Editing a small helical binder against a MurNAc-LAA domain

A tyrosine on one of the target's helices marks the binding site on this MurNAc-LAA domain-containing protein. Near it lie a histidine and a glutamate on strands, among several loops. All structures and binding outcomes described here came from computation, and none was tested experimentally.

Target sequence: MKVFVNPGHAPGGIPDPGAVNPVTGTKESDIAAKAGKLLMGYLEAAGINVKALQSDDLQEICDESNYWGADLFISLHCNAFDGSARGTETLFRSFSGQRLASFIQSQIIRSVDTIDRGCKERPGLYVLNGTLATAVLVELAFIDNMEDLALLEKDLDKMVRAIARGITDYWTA

Starting binder, 80 residues: MSESEKKIKKKLKELMELEKKDPDPSEFIEKLEEIVEFFKDMTPEEKVALFNMIRIRARWSGKGEKKLKKLLKKLEELDK

Predicted complex (target, then binder):
């Protein structure tokens, strides 16, 4: 199995930090990069072939995944709204993406004290539309909410372990 | 609260309500462009909220991505 991991936005947040917490200055791109590194480690330890790319060039991300022949594509992001929204959701485009999203979302909700926003179809998302792999985008939590930021800082490892379990459960189901 | 502050809060609320409905990219961008003229009068927190909404939506395919990136660059220049 080949899994392509896409931490959202740009490395080091330049030029694109993603969403930013207005109080702490915490960048989505930094959380995503850390999550991506953790996920690569867990998947590699499970004997899975993994490739990762963090880039603000969405076409490059899709081209790299497609050329490599990924079976699964996992994009990692944080959400943001008005500071009051919370929770975790997993976005998909295809039927196989919906199945993958359900395994991932279920494991996160079982493992982490986060709000279950469910799985949602988002066919217009660039990396879900442009990749040939079974693809999902995980919105880990709302980076602009202080309670969710605490989850992202304290429980990121637990969230990512849940994602890895969801991936392996999907593949063996 | 000044008339400008009231109008900014109203327009941000309208944009947030629109976002909840999973709007067409062009509809969302038109609402964003309406609020740009008030950008310099926004609080720092309101500016961050606006930037966050744009950066999250910059994941859309095609014309939405280009328009949002162009708008983001314009706002970054105004913020300096």

Each design was made from, and compared with, the best sequence so far, called the parent sequence. Edits were discarded unless described as carried forward. Residues belong to the binder unless labelled as the target's.

Design 1. D22A and E65T altered a loop aspartate that grazed target R122 and a helix 4 glutamate that lay against target Y126. The pair left the predicted stability of the complex about unchanged. A22 still grazed target R122, while T65 only brushed target L58 and Y126. Neither acidic side chain appeared essential.

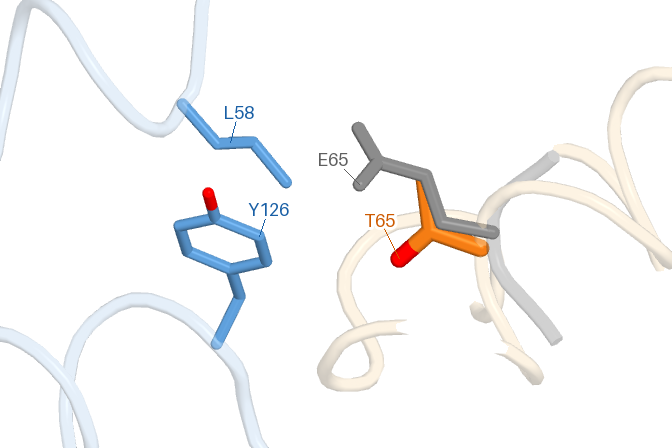
Edit E65T beside target L58 and Y126, with the old side chain gray, the new one orange and target residues blue. Here and below, any dashes link polar atoms that lie close in one sampled model; only those that persist from model to model count as bonds in the text.

Design 2. R55V and R59Y replaced two helix 3 arginines. R55 had rested on target P17 and G18. R59 had formed a salt bridge with target E139, hydrogen-bonded to target H77, and paired its backbone with that of target Y126. Predicted affinity fell far below that of the parent sequence, and the binder could not be placed reliably. Losing the polar network of R59 was a plausible cause, but either edit could have contributed.

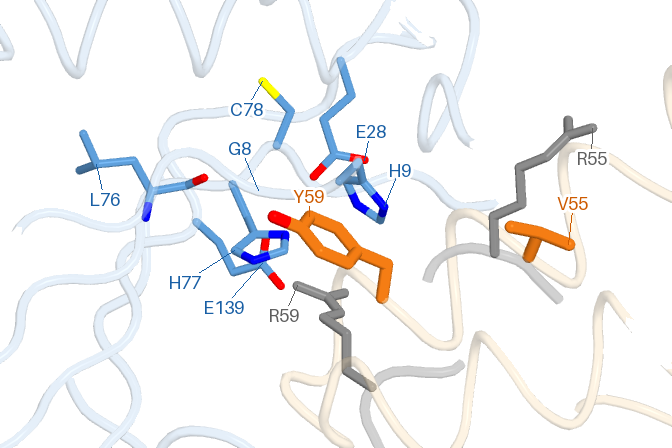
Edits R59Y and R55V overlaid on the parent pose, near target E28, H77 and E139.

Design 3. R55W and E65D changed the arginine on target P17 and G18 and the glutamate on target Y126. The result was no appreciable change in predicted binding. W55 covered target D16, P17 and G18, D65 scarcely reached target Y126, and W60 settled against target G124. A broad indole ring could apparently stand in for arginine along this loop.

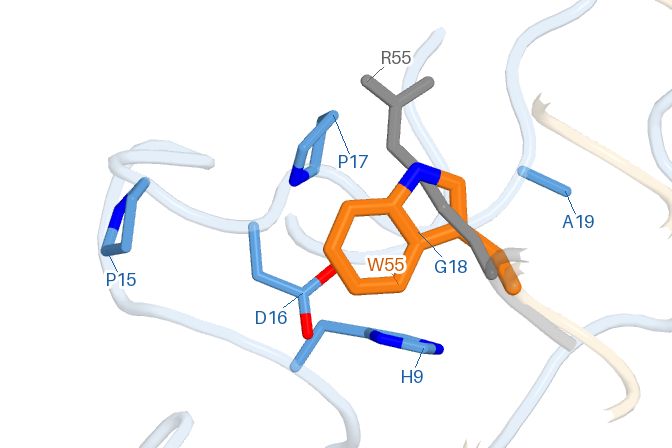
Edit R55W with target residues P15 to A19.

Design 4. F28Y added a hydroxyl to a helix 2 residue with no persistent target contact. The modelled complex was about as stable as before. Y28 also stayed off the target, which probably explained the neutral result, although M53 gained contact with target F81 and K20 lost it.

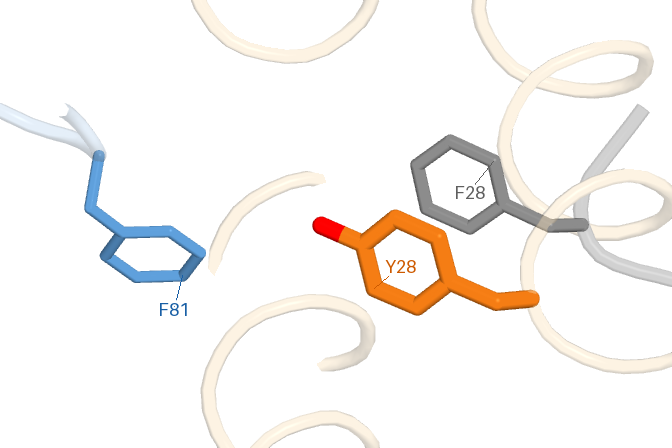
Edit F28Y with target F81.

Design 5. M16E and R55K changed a helix 1 methionine lying on target F81 and D82, and the arginine on target P17 and G18. Predicted affinity trailed that of the parent sequence, and no dependable pose emerged. Glutamate may have been repelled by target D82, or lysine may have lacked arginine's flat packing surface. The two effects could not be separated.

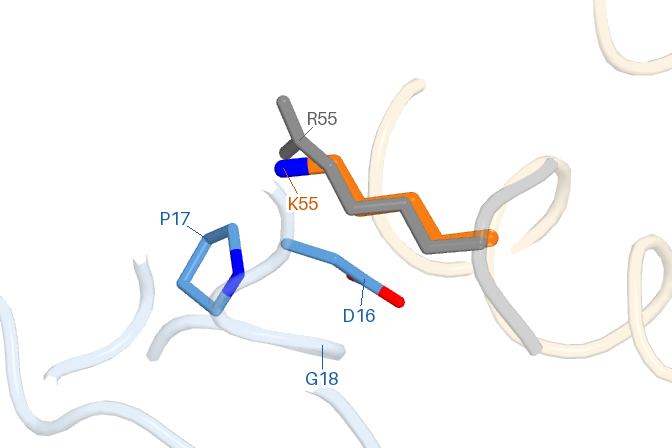
Edit R55K with target D16, P17 and G18.

Design 6. R55N and I56Q put amides in place of the arginine on target P17 and G18 and the isoleucine on target N79 and A80. This gave a worse predicted binder, with an uncertain position on the target. Shorter reach at 55, reduced hydrophobic packing at 56, or both could have been responsible.

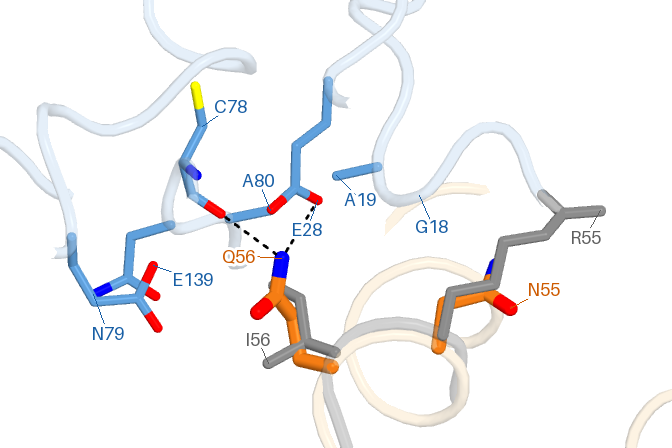
Edits I56Q and R55N near target G18, A19, N79 and A80.

Design 7. N52W and W60V replaced a helix 3 asparagine, which touched target A19 and A80 and hydrogen-bonded to the backbone of target V20, and a loop tryptophan that skimmed target G124 and Y126. The pair was predicted to destabilize the complex greatly, leaving no trustworthy pose. Tryptophan may have been too bulky for the asparagine's place, though the loss of W60 could also have mattered.

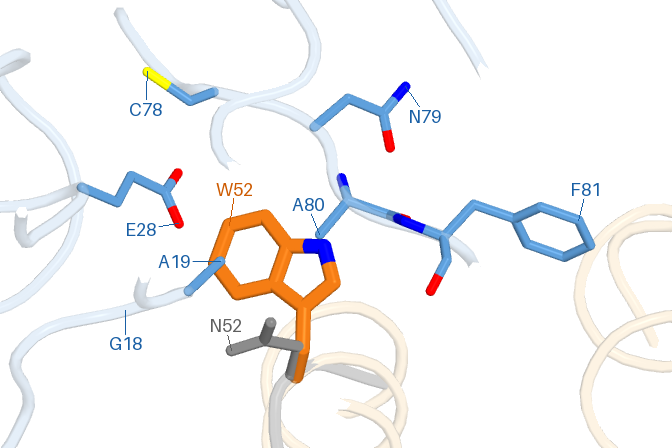
Edit N52W overlaid on the parent pose, near target A19, N79, A80 and F81.

Design 8. G62M gave a side chain to a loop position with no lasting target contact. Computed affinity roughly equalled that of the parent sequence. M62 lay against target Y126, E65 reached target L58, and K69 hydrogen-bonded to the backbone of target D56. Extra contact along this edge evidently added little.

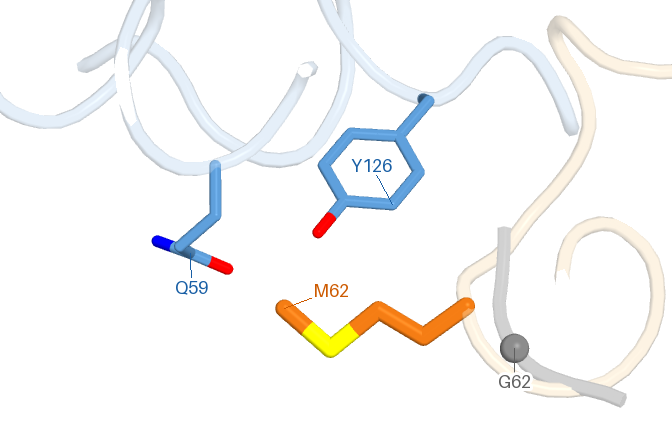
Edit G62M with target Q59 and Y126.

Design 9. R59V alone removed the arginine that engaged target H77, Y126 and E139. The variant was a worse predicted binder and could not be positioned with confidence. A short, branched, nonpolar side chain probably could not reach or satisfy the histidine and glutamate.

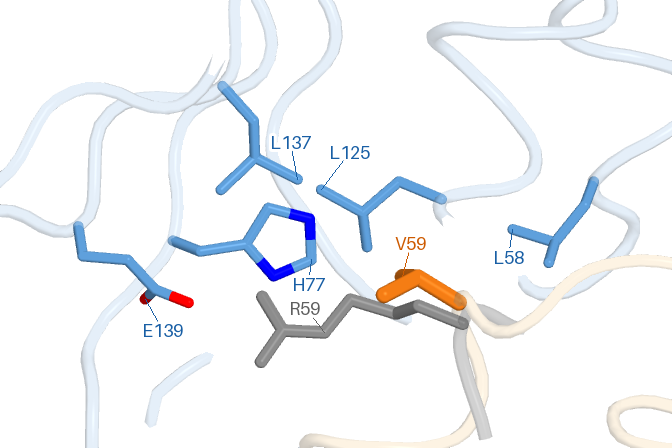
Edit R59V near target H77, L125 and E139.

Design 10. I56V and E65R shortened the isoleucine on target N79 and A80 and reversed the charge beside target Y126. Predicted stability stayed much the same. V56 made only glancing contacts with target A19, C78, N79 and A80, while R65 lay on target L58 and Y126. Position 65 thus seemed to accept either charge.

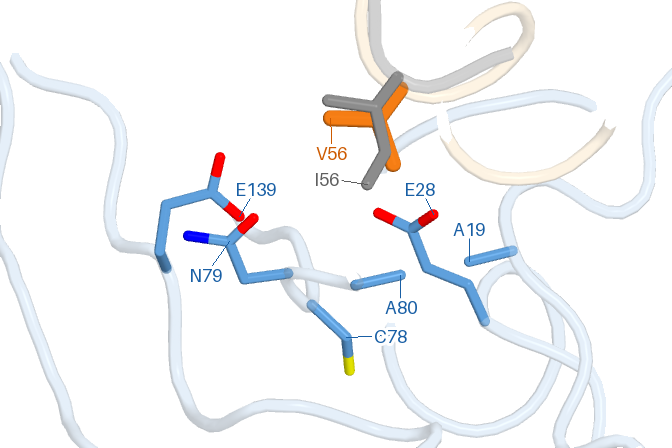
Edit I56V with target A19, C78, N79 and A80.

Design 11. S61G removed a loop side chain from a residue that touched target Y126 and formed hydrogen bonds with the backbone of target G124. Expected affinity was close to that of the parent sequence. G61 merely brushed target L58 and Y126, and the contacts of K20 with target F81 and E65 with target Y126 disappeared. The serine's bonds appeared dispensable.

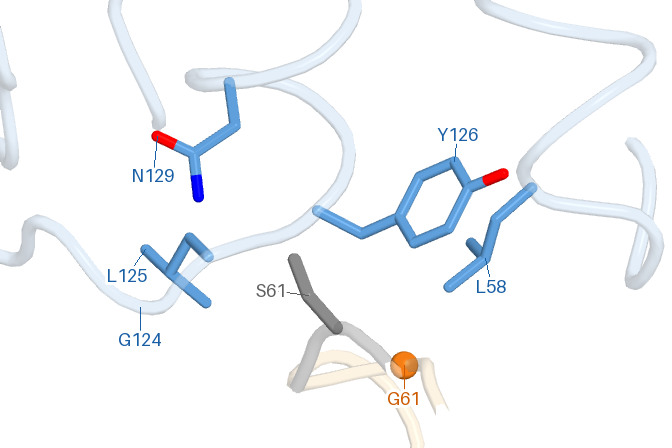
Edit S61G with target L58, G124, Y126 and N129.

Design 12. R59Q put a neutral amide in place of the arginine linked to target H77, Y126 and E139. There was essentially no change in predicted binding. Q59 lost the salt bridge but lay against target H9 and H77 and kept the backbone bond to target Y126. K69 again bonded to target D56. Set beside R59V, this suggested that a long polar side chain mattered more than positive charge.

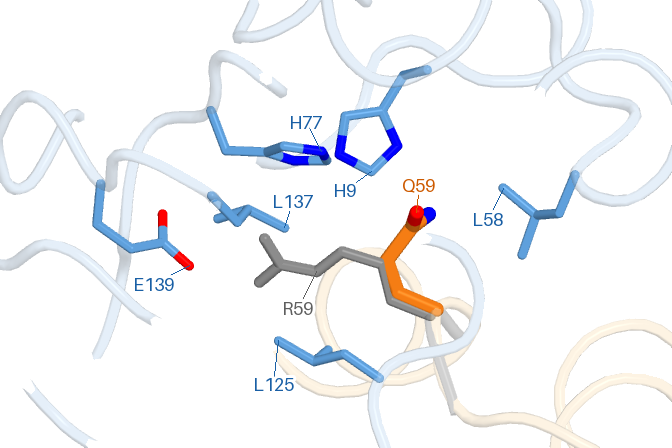
Edit R59Q with target H9, H77 and E139.

Design 13. K20V replaced a helix 1 lysine resting on target F81. The edit left the modelled complex about as stable as before. V20 touched the same ring, suggesting that lysine had supplied mainly a hydrocarbon surface.

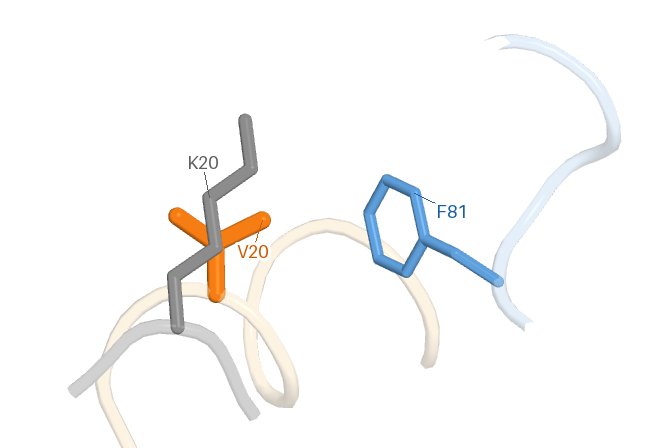
Edit K20V with target F81.

Design 14. R55L and G62M changed the arginine on target P17 and G18 and the loop glycine that made no regular contact. Predicted affinity trailed that of the parent sequence by a wide margin, and the pose became unreliable. Since G62M alone had been neutral, leucine was the likely cause. It may have lacked the reach and flat face shared by arginine and tryptophan.

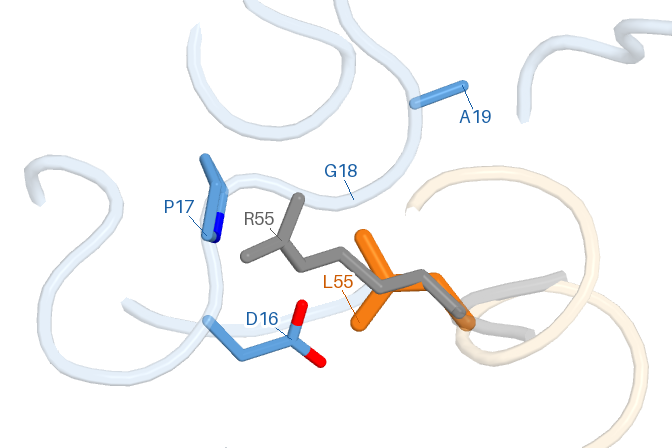
Edit R55L overlaid on the parent pose, beside target D16 to A19.

Design 15. M53L exchanged a helix 3 methionine that had no consistent target contact. It gave a better predicted binder and was carried forward. L53 did not engage the target either. K69 bonded to the backbone of target D56, but that bond had also appeared in neutral designs, so the contacts did not explain the gain. Leucine may have improved packing within the binder.

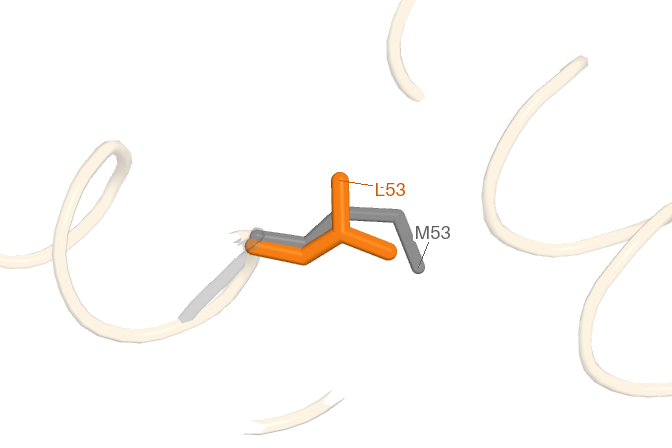
Edit M53L, with no target residue close enough to be drawn.

Design 16. K20Y and R59Y placed tyrosines where lysine had touched target F81 and arginine had engaged target H77, Y126 and E139. They were predicted to destabilize the complex severely, and no credible pose remained. K20Y was never tried alone, but both designs containing R59Y fared very poorly, suggesting that a rigid ring fitted badly at 59.

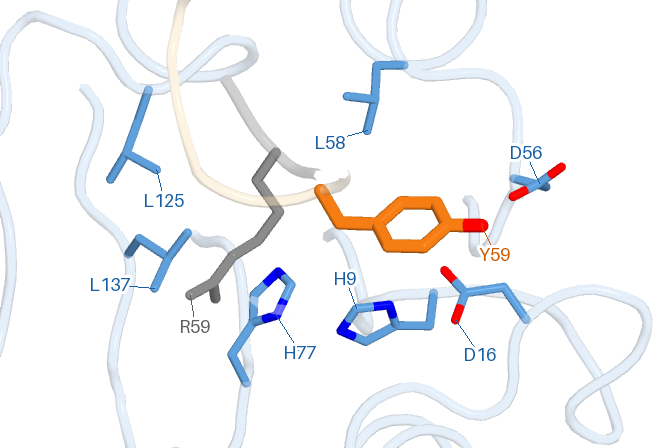
Edit R59Y overlaid on the parent pose, near target H9, H77 and L125.

Design 17. P25L in helix 2 and E45K in helix 3 changed two residues without steady target contacts. Predicted affinity far exceeded that of the parent sequence, and both edits were carried forward. L25 stayed off the target and K45 grazed target P22. V48 gained contact with target V20, and R55 shifted from target P17 to D16, hydrogen-bonding to the backbone of target P15. The K69 bond was lost. Removing proline may have steadied helix 2, or lysine may have suited nearby acidic residues, but neither edit was isolated.

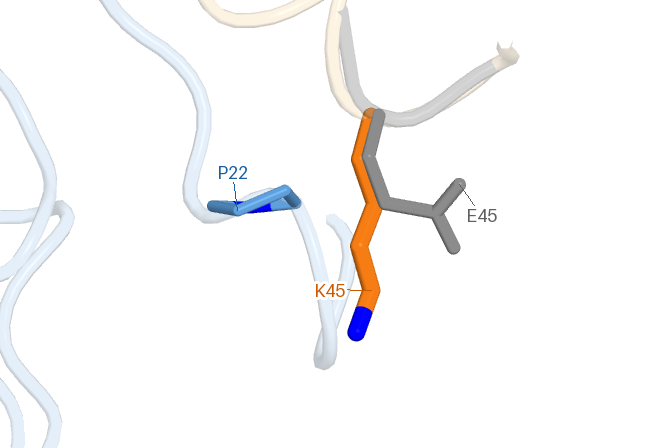
Edit E45K with target P22.

The best design was design 17, which carried P25L, E45K and M53L and was predicted, with a confident interface, to bind far better than the start.

Final sequence: MSESEKKIKKKLKELMELEKKDPDLSEFIEKLEEIVEFFKDMTPKEKVALFNLIRIRARWSGKGEKKLKKLLKKLEELDK

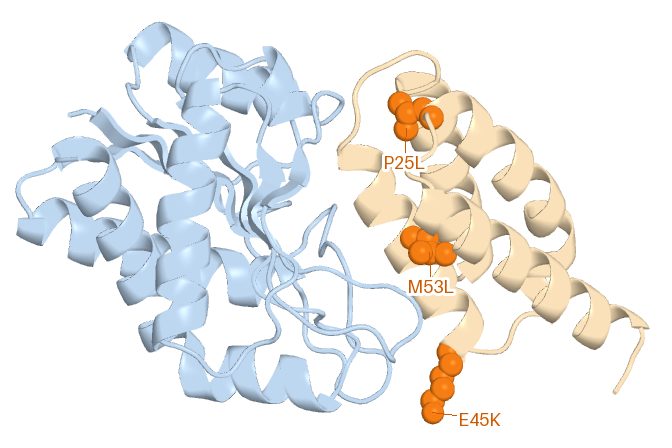
The final complex, with the target pale blue, the binder pale orange and side chains that differ from the start as orange spheres.

The predictions favored an interface carried by helix 3. Position 59 called for a long polar side chain, arginine or glutamine, beside target H77. In the final model its arginine formed salt bridges with target E28 and E139. Position 55 suited arginine, which finally paired with target D16, or a broad tryptophan along the same loop. The retained N52 bonded to the backbone of target V20, and isoleucine or valine at 56 lay near target A80. M16 and K20 covered target F81, with valine also accepted at 20, while positions 61, 62 and 65 around target Y126 were permissive.

The predictions argued against valine at 59 and probably against tyrosine there and leucine at 55. M16E, N52W, I56Q, W60V and valine, lysine or asparagine at 55 were suspect only as members of pairs. What the models favored most was keeping the central contacts intact while adjusting nearby positions, with leucine at 53 and the combination of leucine at 25 and lysine at 45.